Designing a minibinder against a DUF3088 family protein

This site, on a DUF3088 family protein from Alphaproteobacteria, mixes nonpolar side chains with charges of both signs and exposed backbone. The chemical problem is to cover the greasy parts without leaving polar groups cut off from water and short of a partner.

Target: MLETGQDILFLLTGAWGDGEGGPWLCADCCTMEGAIKVNPHWAEAVTLVRVDYARPRAEIVALLDADHQNAPTLILSPDTVAHIEPEAVVNGRRIYTDPKAICRQLAACYTGAQPK

Starting binder: GPNFEAMSDEEVEEVAKEMVEEMSESELIHYILRKIQESRERGDSSKRLLEAVAIVMRVAAEAAAAQ

A model of the two together, with the target as the first chain:
Amino acid sequence: MLETGQDILFLLTGAWGDGEGGPWLCADCCTMEGAIKVNPHWAEAVTLVRVDYARPRAEIVALLDADHQNAPTLILSPDTVAHIEPEAVVNGRRIYTDPKAICRQLAACYTGAQPK
Amino acid sequence: GPNFEAMSDEEVEEVAKEMVEEMSESELIHYILRKIQESRERGDSSKRLLEAVAIVMRVAAEAAAAQ
């Protein structure tokens, strides 16, 4: 069991349609779901929050801001060592949005299989 | 716990100052995420909640900077 202060991983859930048709899915989030299936211990090491497509994505905006509410997004706990250079620091929080970077960071911190 | 959606900005700020004295940032984040999830489960609009949460997170950032 992990203590308070886990990294937080936001993922889109479900499918959506828009003016360009659909239904659509988040390919990057599917990559993360697949990586978690391979590395099920990551689901215990981080706080997973699955959010709907529609903006505003309240949980993400609460921690970051309206300009940084993409998914997937990994937000590091202040205590976590960044082994992969974070994409940005938003509202004082180090973040990644690239699924390969997320997987490499999680593998470095918590062990596991990472993309080559 | 507090019903942020019913509170004025000043009331939210007062509660936030108390919260940052009693909670770590990590505890505060988990608390806020739970409040958002509970609001969604009730079917409530999250617009006022988002505004209130922004105040809480600003107070927390100011408290951290003052240390």

The starting binder's second helix supplies most of the contacts, with the rest coming from its third. All structures here are computed, and effects on binding are judged from those models rather than measured. Each candidate is made from the best design so far, which I call the template.

Candidate 1 changes Val53 to Gly in the third helix, where valine rests against the target's Ala62. Under this change, predicted binding is about the same, so the template stays. Gly53 makes no lasting contact, but the binder shifts and its His30 and Leu33 reach target Ile8, which may compensate.

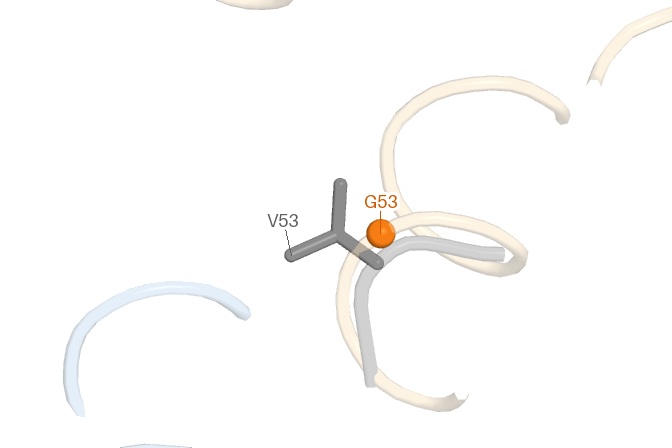
Val53 to Gly, with the old binder laid onto the new pose; close-ups show old side chains gray, new ones orange and target residues blue, though none is near enough here. In every panel, a dashed line is a polar contact in that particular model; the discussion ignores those that don't recur across predictions.

Candidate 2 changes Ile36 to Phe in the second helix, where isoleucine touches target Ala58 and Glu59. Predicted association is strongly favored over the template, and this becomes the new template. The ring keeps both contacts and adds target Ala62, while binder Leu33 gains target Phe10. The broader side chain probably covers the target helix better in this pose.

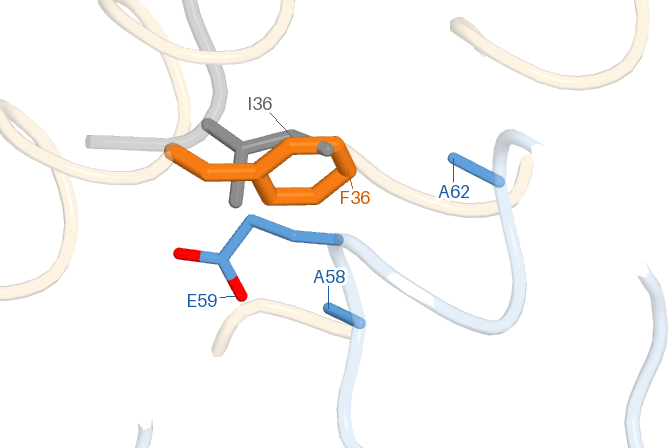
Ile36 to Phe, with target Ala58, Glu59 and Ala62.

Candidate 3 changes Phe36 to Met and Gln37 to Met. The ring covers target Ala58, Glu59 and Ala62, while the glutamine only grazes Glu59. Modelled with the target, this variant appears a far weaker binder. It has no reliable placement, so contacts cannot show which change is responsible.

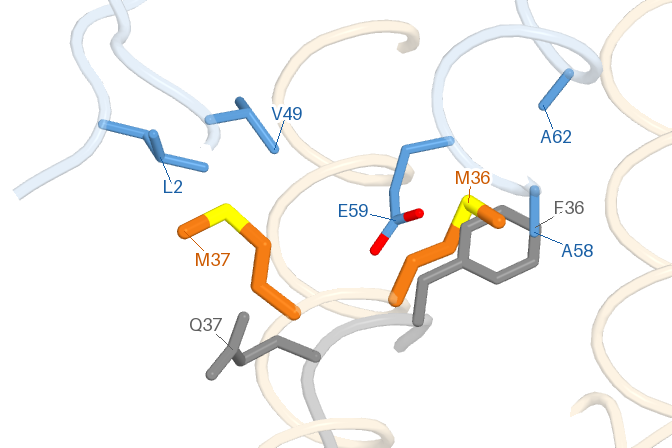
Phe36 to Met and Gln37 to Met, with target Leu2, Val49, Ala58, Glu59 and Ala62.

Candidate 4 changes Gln37 to Asn, shortening the side chain that grazes target Glu59. The model suggests that this greatly hinders recognition. Asn37 hydrogen-bonds to the backbone of target Leu48 in a shifted pose, where binder Leu33 loses target Phe10 and Glu59, and binder Phe36 loses target Ala58. The new contacts apparently cannot repay the lost packing.

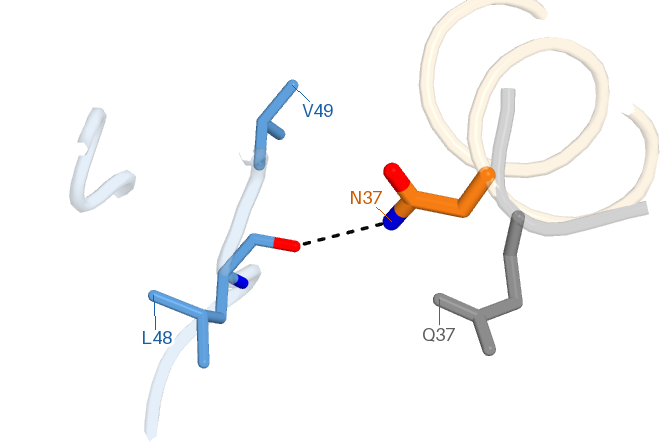
Gln37 to Asn, with target Leu48 and Val49 and the old binder laid onto the new pose.

Candidate 5 changes Glu25 to Gln, Ser26 to Thr and Arg40 to Asp, all in the second helix. Glu25 and Arg40 form salt bridges with target Arg93 and Glu59 respectively, and Ser26 touches target Thr4. Together the changes sharply reduce predicted binding. No dependable pose emerges, plausibly because both charge pairs are gone.

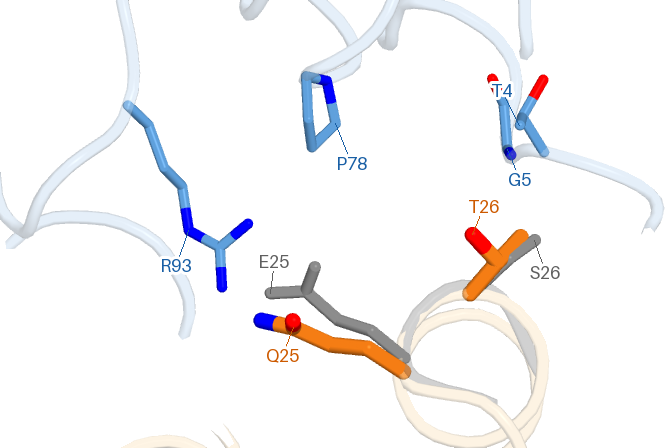
Glu25 to Gln and Ser26 to Thr, laid onto the earlier pose, with target Thr4, Gly5, Pro78 and Arg93.

Candidate 6 changes only Glu25 to Ala, removing the partner of target Arg93. Following this change, the binder is predicted to bind far more weakly. The model cannot place it with confidence, which suggests that this salt bridge anchors the start of the second helix.

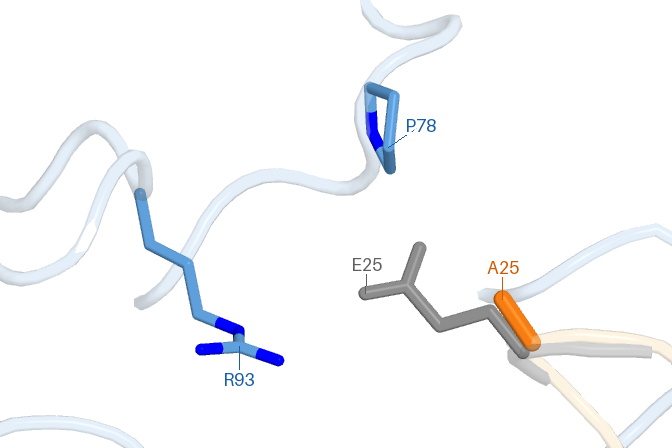
Glu25 to Ala, with target Pro78 and Arg93.

Candidate 7 changes Glu25 to Phe and Leu50 to His. Glu25 pairs with target Arg93, and Leu50, in the third helix, lies against target Pro56, Ala58, Val61 and Ala62. Under these changes, computed binding is far worse, and the pose is uncertain. Losing the glutamate could suffice, so the histidine's own effect is unknown.

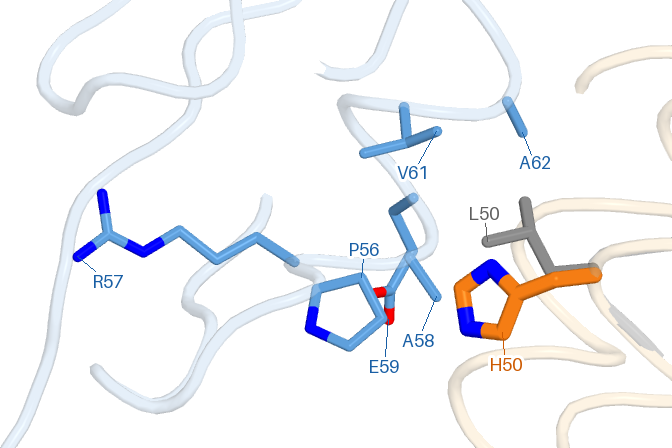
Leu50 to His, laid onto the earlier pose, with target residues including Pro56, Ala58, Val61 and Ala62.

Candidate 8 changes Phe36 to Leu, replacing the ring over target Ala58, Glu59 and Ala62. Predicted association is disfavored relative to the template. Leucine keeps the first two contacts but misses Ala62, and binder Leu50 loses target Val61 and Ala62. Being nonpolar is apparently not enough here.

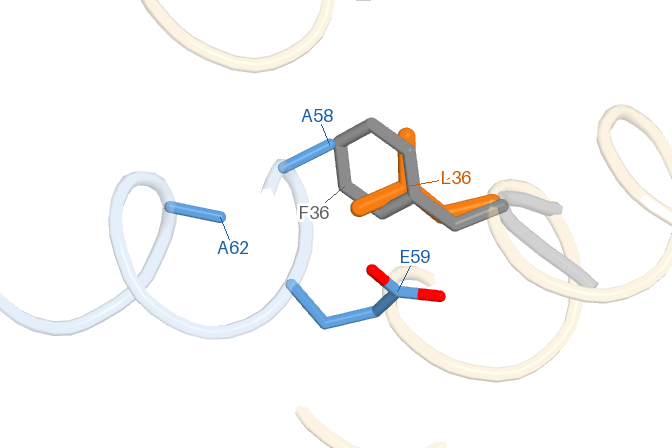
Phe36 to Leu, with target Ala58, Glu59 and Ala62.

Candidate 9 changes Phe36 to Glu, swapping the same ring for an acid. In the modelled complex, this variant seems about as good a binder, and the template keeps Phe36. Glu36 touches target Glu59 despite their like charges. The pose shifts, bringing binder His30 and Leu33 onto target Ile8, which may offset the repulsion and lost packing.

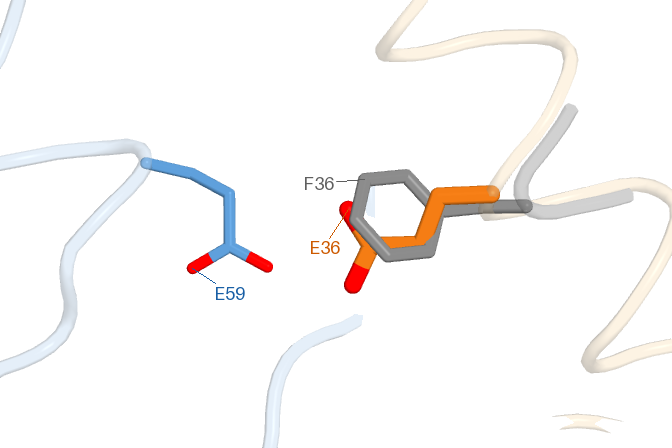
Phe36 to Glu, with target Glu59 and the old binder laid onto the new pose.

Candidate 10 changes Lys47 to Glu and Ala54 to Ile, at third-helix positions with no persistent target contact. The model suggests that the pair enhances recognition, and both enter the template. Neither new residue holds a target contact either, so the contacts do not explain the gain.

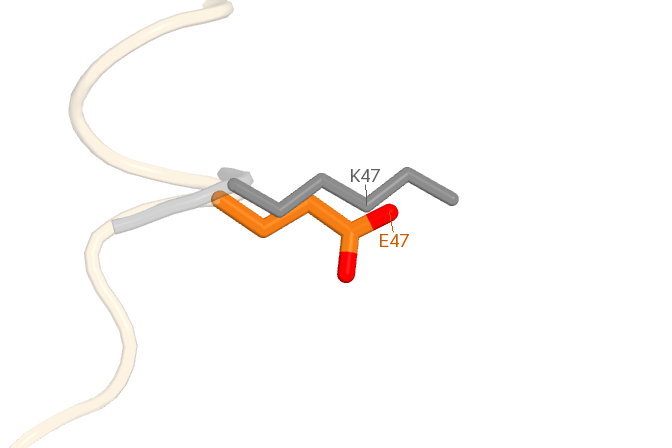
Lys47 to Glu, with no target residue near enough to draw.

Candidate 11 changes Arg40 to His and Leu50 to Tyr. Arg40 pairs with target Glu59, and Leu50 covers target Pro56, Ala58, Val61 and Ala62. These changes greatly reduce predicted binding. His40 has no lasting contact, Tyr50 keeps only target Ala58 and Val61, and binder Phe36 loses target Ala62. The missing salt bridge, a poorly fitting tyrosine or both could be responsible.

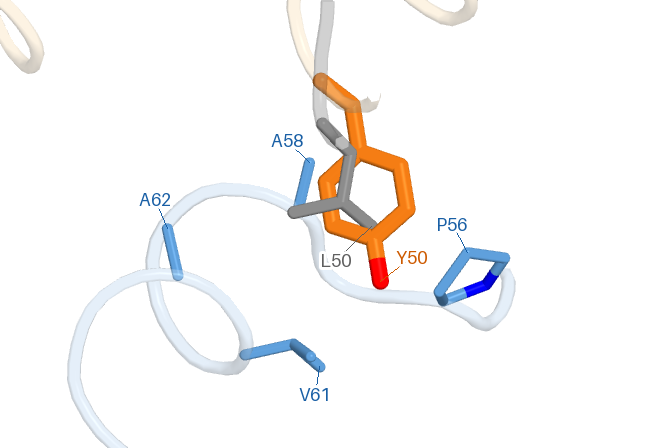
Leu50 to Tyr, with target Pro56, Ala58, Val61 and Ala62.

Candidate 12 changes Ser26 to Asp, Arg40 to Asp and Met57 to Leu. Ser26 brushes target Thr4 and Gly5, Arg40 pairs with target Glu59, and Met57, in the third helix, skims target Ala62, Leu63 and Arg93. Afterward, the binder is expected to bind far more weakly. It finds no convincing pose; an acid facing target Glu59 is one plausible cause.

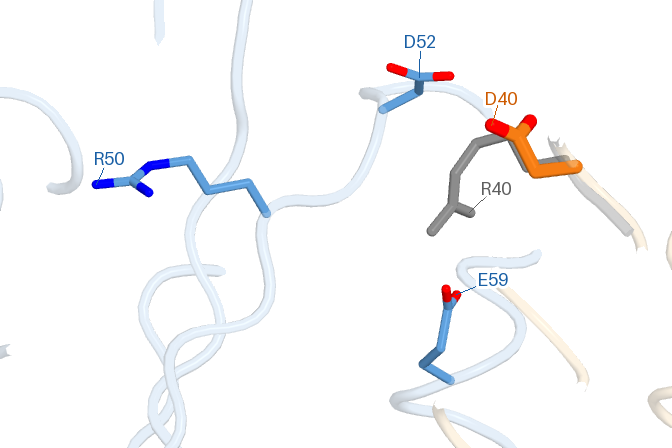
Arg40 to Asp, laid onto the earlier pose, with target Arg50, Asp52 and Glu59.

Candidate 13 changes Ser26 to Asp, Leu50 to Ile and Met57 to Asn. Ser26 and Met57 touch the target lightly, while Leu50 covers its patch from Pro56 to Ala62. Under these changes, predicted binding is far worse. Asp26 and Asn57 hydrogen-bond to the target backbone at Gly5 and Ala62 respectively, but Ile50 loses target Pro56 and Ala62. Lost packing and the cost of dehydrating polar groups may outweigh those bonds.

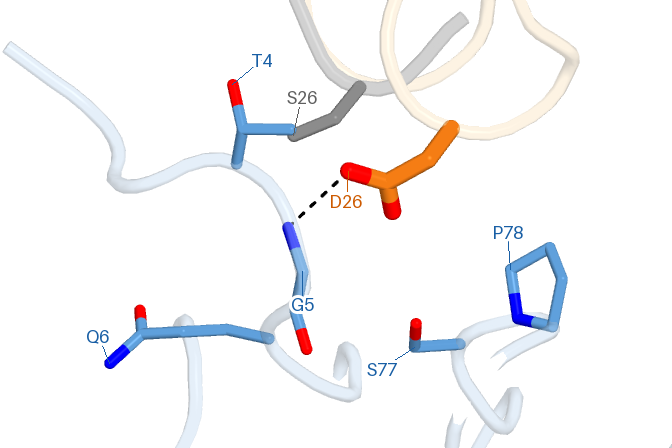
Ser26 to Asp, with target Thr4, Gly5, Gln6, Ser77 and Pro78.

Candidate 14 changes Ser46 to Val in a loop, plus Val53 to Ala and Ala61 to Arg in the third helix. Ser46 grazes target Ala58, Val53 grazes target Ala62, and Ala61 has no regular contact. Predicted association is favored over the template, so all three are carried forward. Val46 and Ala53 remain peripheral, and Arg61 sits near the like charge of target Arg93. Binder His30 gains contacts with target Thr4 and Gln6, including a hydrogen bond to the Gln6 backbone. These may explain the gain, though no single change can be credited.

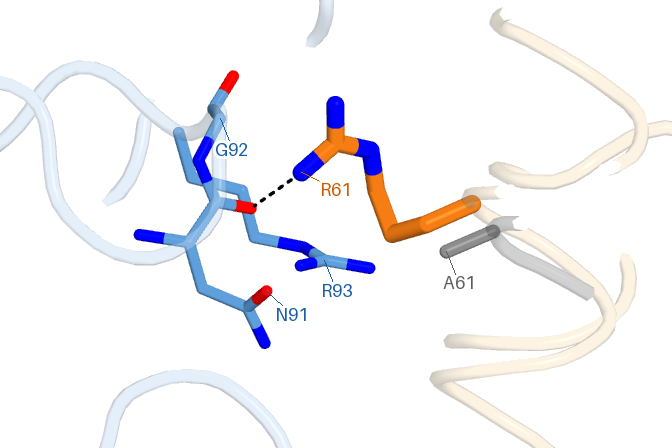
Ala61 to Arg, with target Asn91, Gly92 and Arg93.

Candidate 15 changes Arg34 to Lys and Arg40 to Asn in the second helix. Arg34 just reaches target Met1, and Arg40 pairs with target Glu59. As modelled, this variant looks a far weaker binder. Lys34 makes no lasting contact, Asn40 hydrogen-bonds to target Glu59, and binder His30 loses target Gln6. A neutral hydrogen bond may be a poor substitute for the salt bridge.

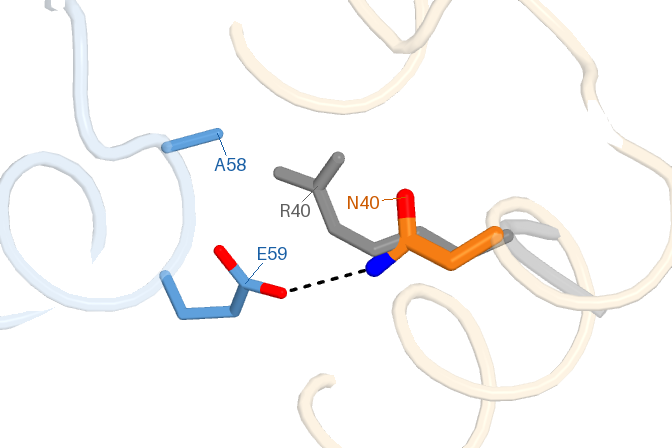
Arg40 to Asn, with target Ala58 and Glu59.

Candidate 16 changes Met23 to Gln, Glu25 to Gln and Arg40 to Val. Met23 lies in a loop without sustained target contact, and the others form the salt bridges. The model suggests that this severely hinders recognition. No trustworthy pose results, consistent with losing both charge pairs.

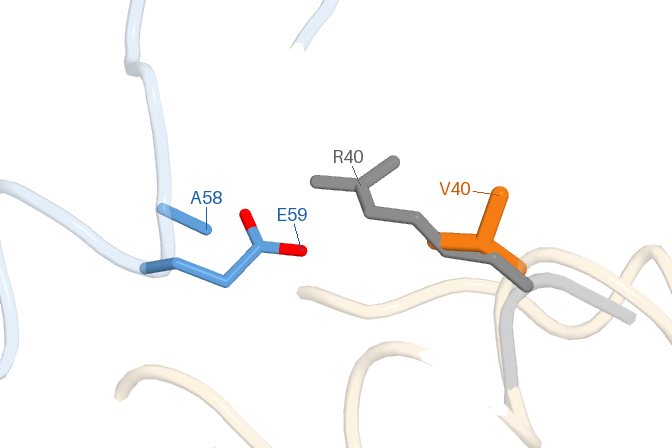
Arg40 to Val, laid onto the earlier pose, with target Ala58 and Glu59.

Candidate 17 changes Ile29 to Arg in the second helix, where isoleucine nestles against target Leu63 and Arg93. This sharply reduces computed binding and leaves the placement uncertain. A long, positive side chain probably suits neither the nonpolar leucine nor the target's own arginine.

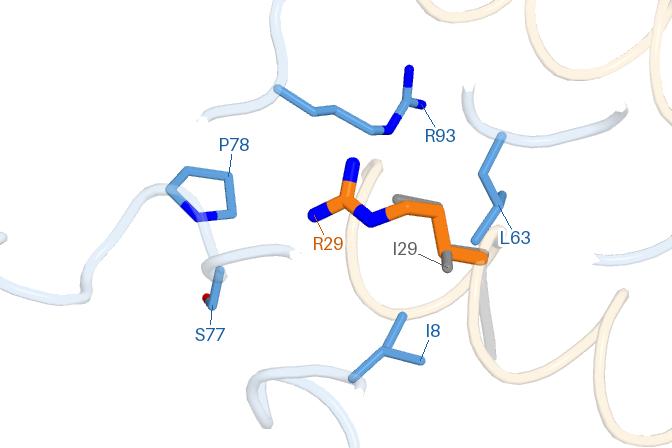
Ile29 to Arg, laid onto the earlier pose, with target residues including Ile8, Leu63 and Arg93.

Candidate 18 changes Phe36 to Ile and Ala53 to Val, restoring two starting residues. Phe36 spans target Ala58, Glu59 and Ala62, the last of which Ala53 brushes. Following these changes, the binder is predicted to bind far more weakly. Val53 stays peripheral, Ile36 misses target Ala62, and binder His30 loses target Gln6 and Ile8. Given candidate 2, losing the ring probably contributes.

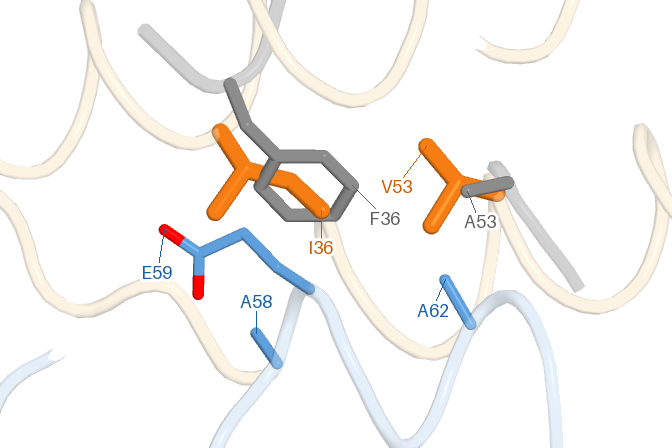
Phe36 to Ile and Ala53 to Val, with target Ala58, Glu59 and Ala62.

Candidate 19 changes Ser26 to Asp alone. In this template, the serine hydrogen-bonds to the backbone of target Gly5. Under this change, predicted binding is far worse, with no settled pose. Aspartate can reach that backbone, as in candidate 13, so the trouble may be the cost of partly burying its charge.

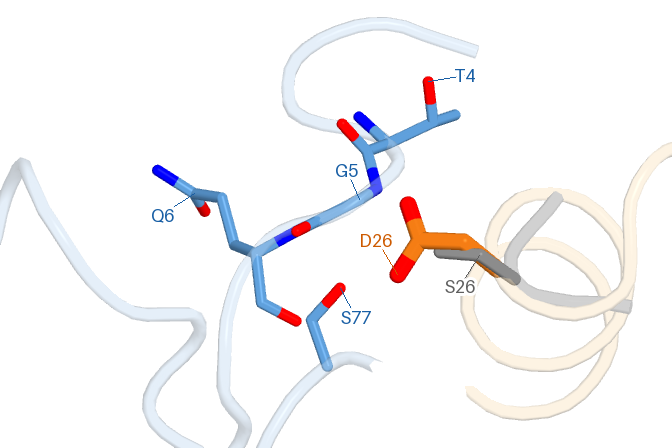
Ser26 to Asp, laid onto the earlier pose, with target Thr4, Gly5, Gln6 and Ser77.

The best design overall is candidate 14, which has a confidently modelled interface and is predicted to bind far better than the start. It carries Ile36 to Phe, Ser46 to Val, Lys47 to Glu, Val53 to Ala, Ala54 to Ile and Ala61 to Arg.

Final binder: GPNFEAMSDEEVEEVAKEMVEEMSESELIHYILRKFQESRERGDSVERLLEAAIIVMRVAREAAAAQ

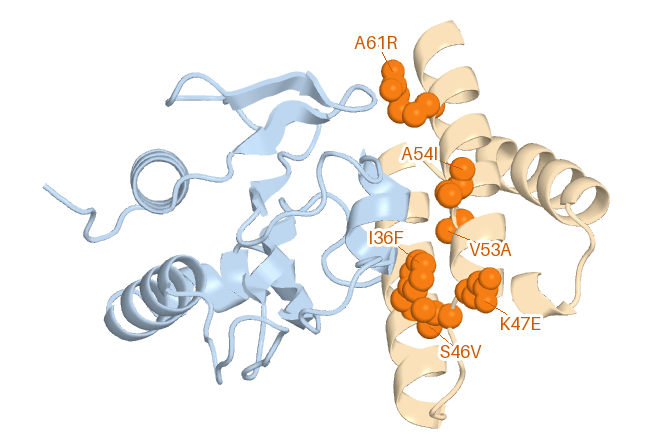
The final complex, with the target pale blue, the binder pale orange and side chains that differ from the start as orange spheres.

The predictions favor a binder helix with a nonpolar middle and a complementary charge at each end: Glu25 for target Arg93, and Arg40 for target Glu59. The evidence for Glu25 is direct, whereas Arg40 is only replaced alongside other changes, always with a large predicted loss. On the binder, a small, neutral Ser26 suits the target backbone at Gly5, His30 hydrogen-bonds to target Gln6 and Thr47, and Ile29 and Leu33 supply nonpolar packing. His30 and Leu33 are never varied, so their roles rest on the structures alone.

Over the target helix around Ala58 and Ala62, the models favor the binder's aromatic Phe36 together with Leu50. Isoleucine and leucine fare worse at position 36, although glutamate ties in a different pose. The predictions argue against removing either salt bridge, putting aspartate at binder position 26 or arginine at 29, and shortening Gln37 to Asn. Replacing Leu50 also looks risky, though it is only tested in combination. Changes at the edge of the interface can improve predicted binding, but a new hydrogen bond is no assurance of a gain when it comes with lost packing.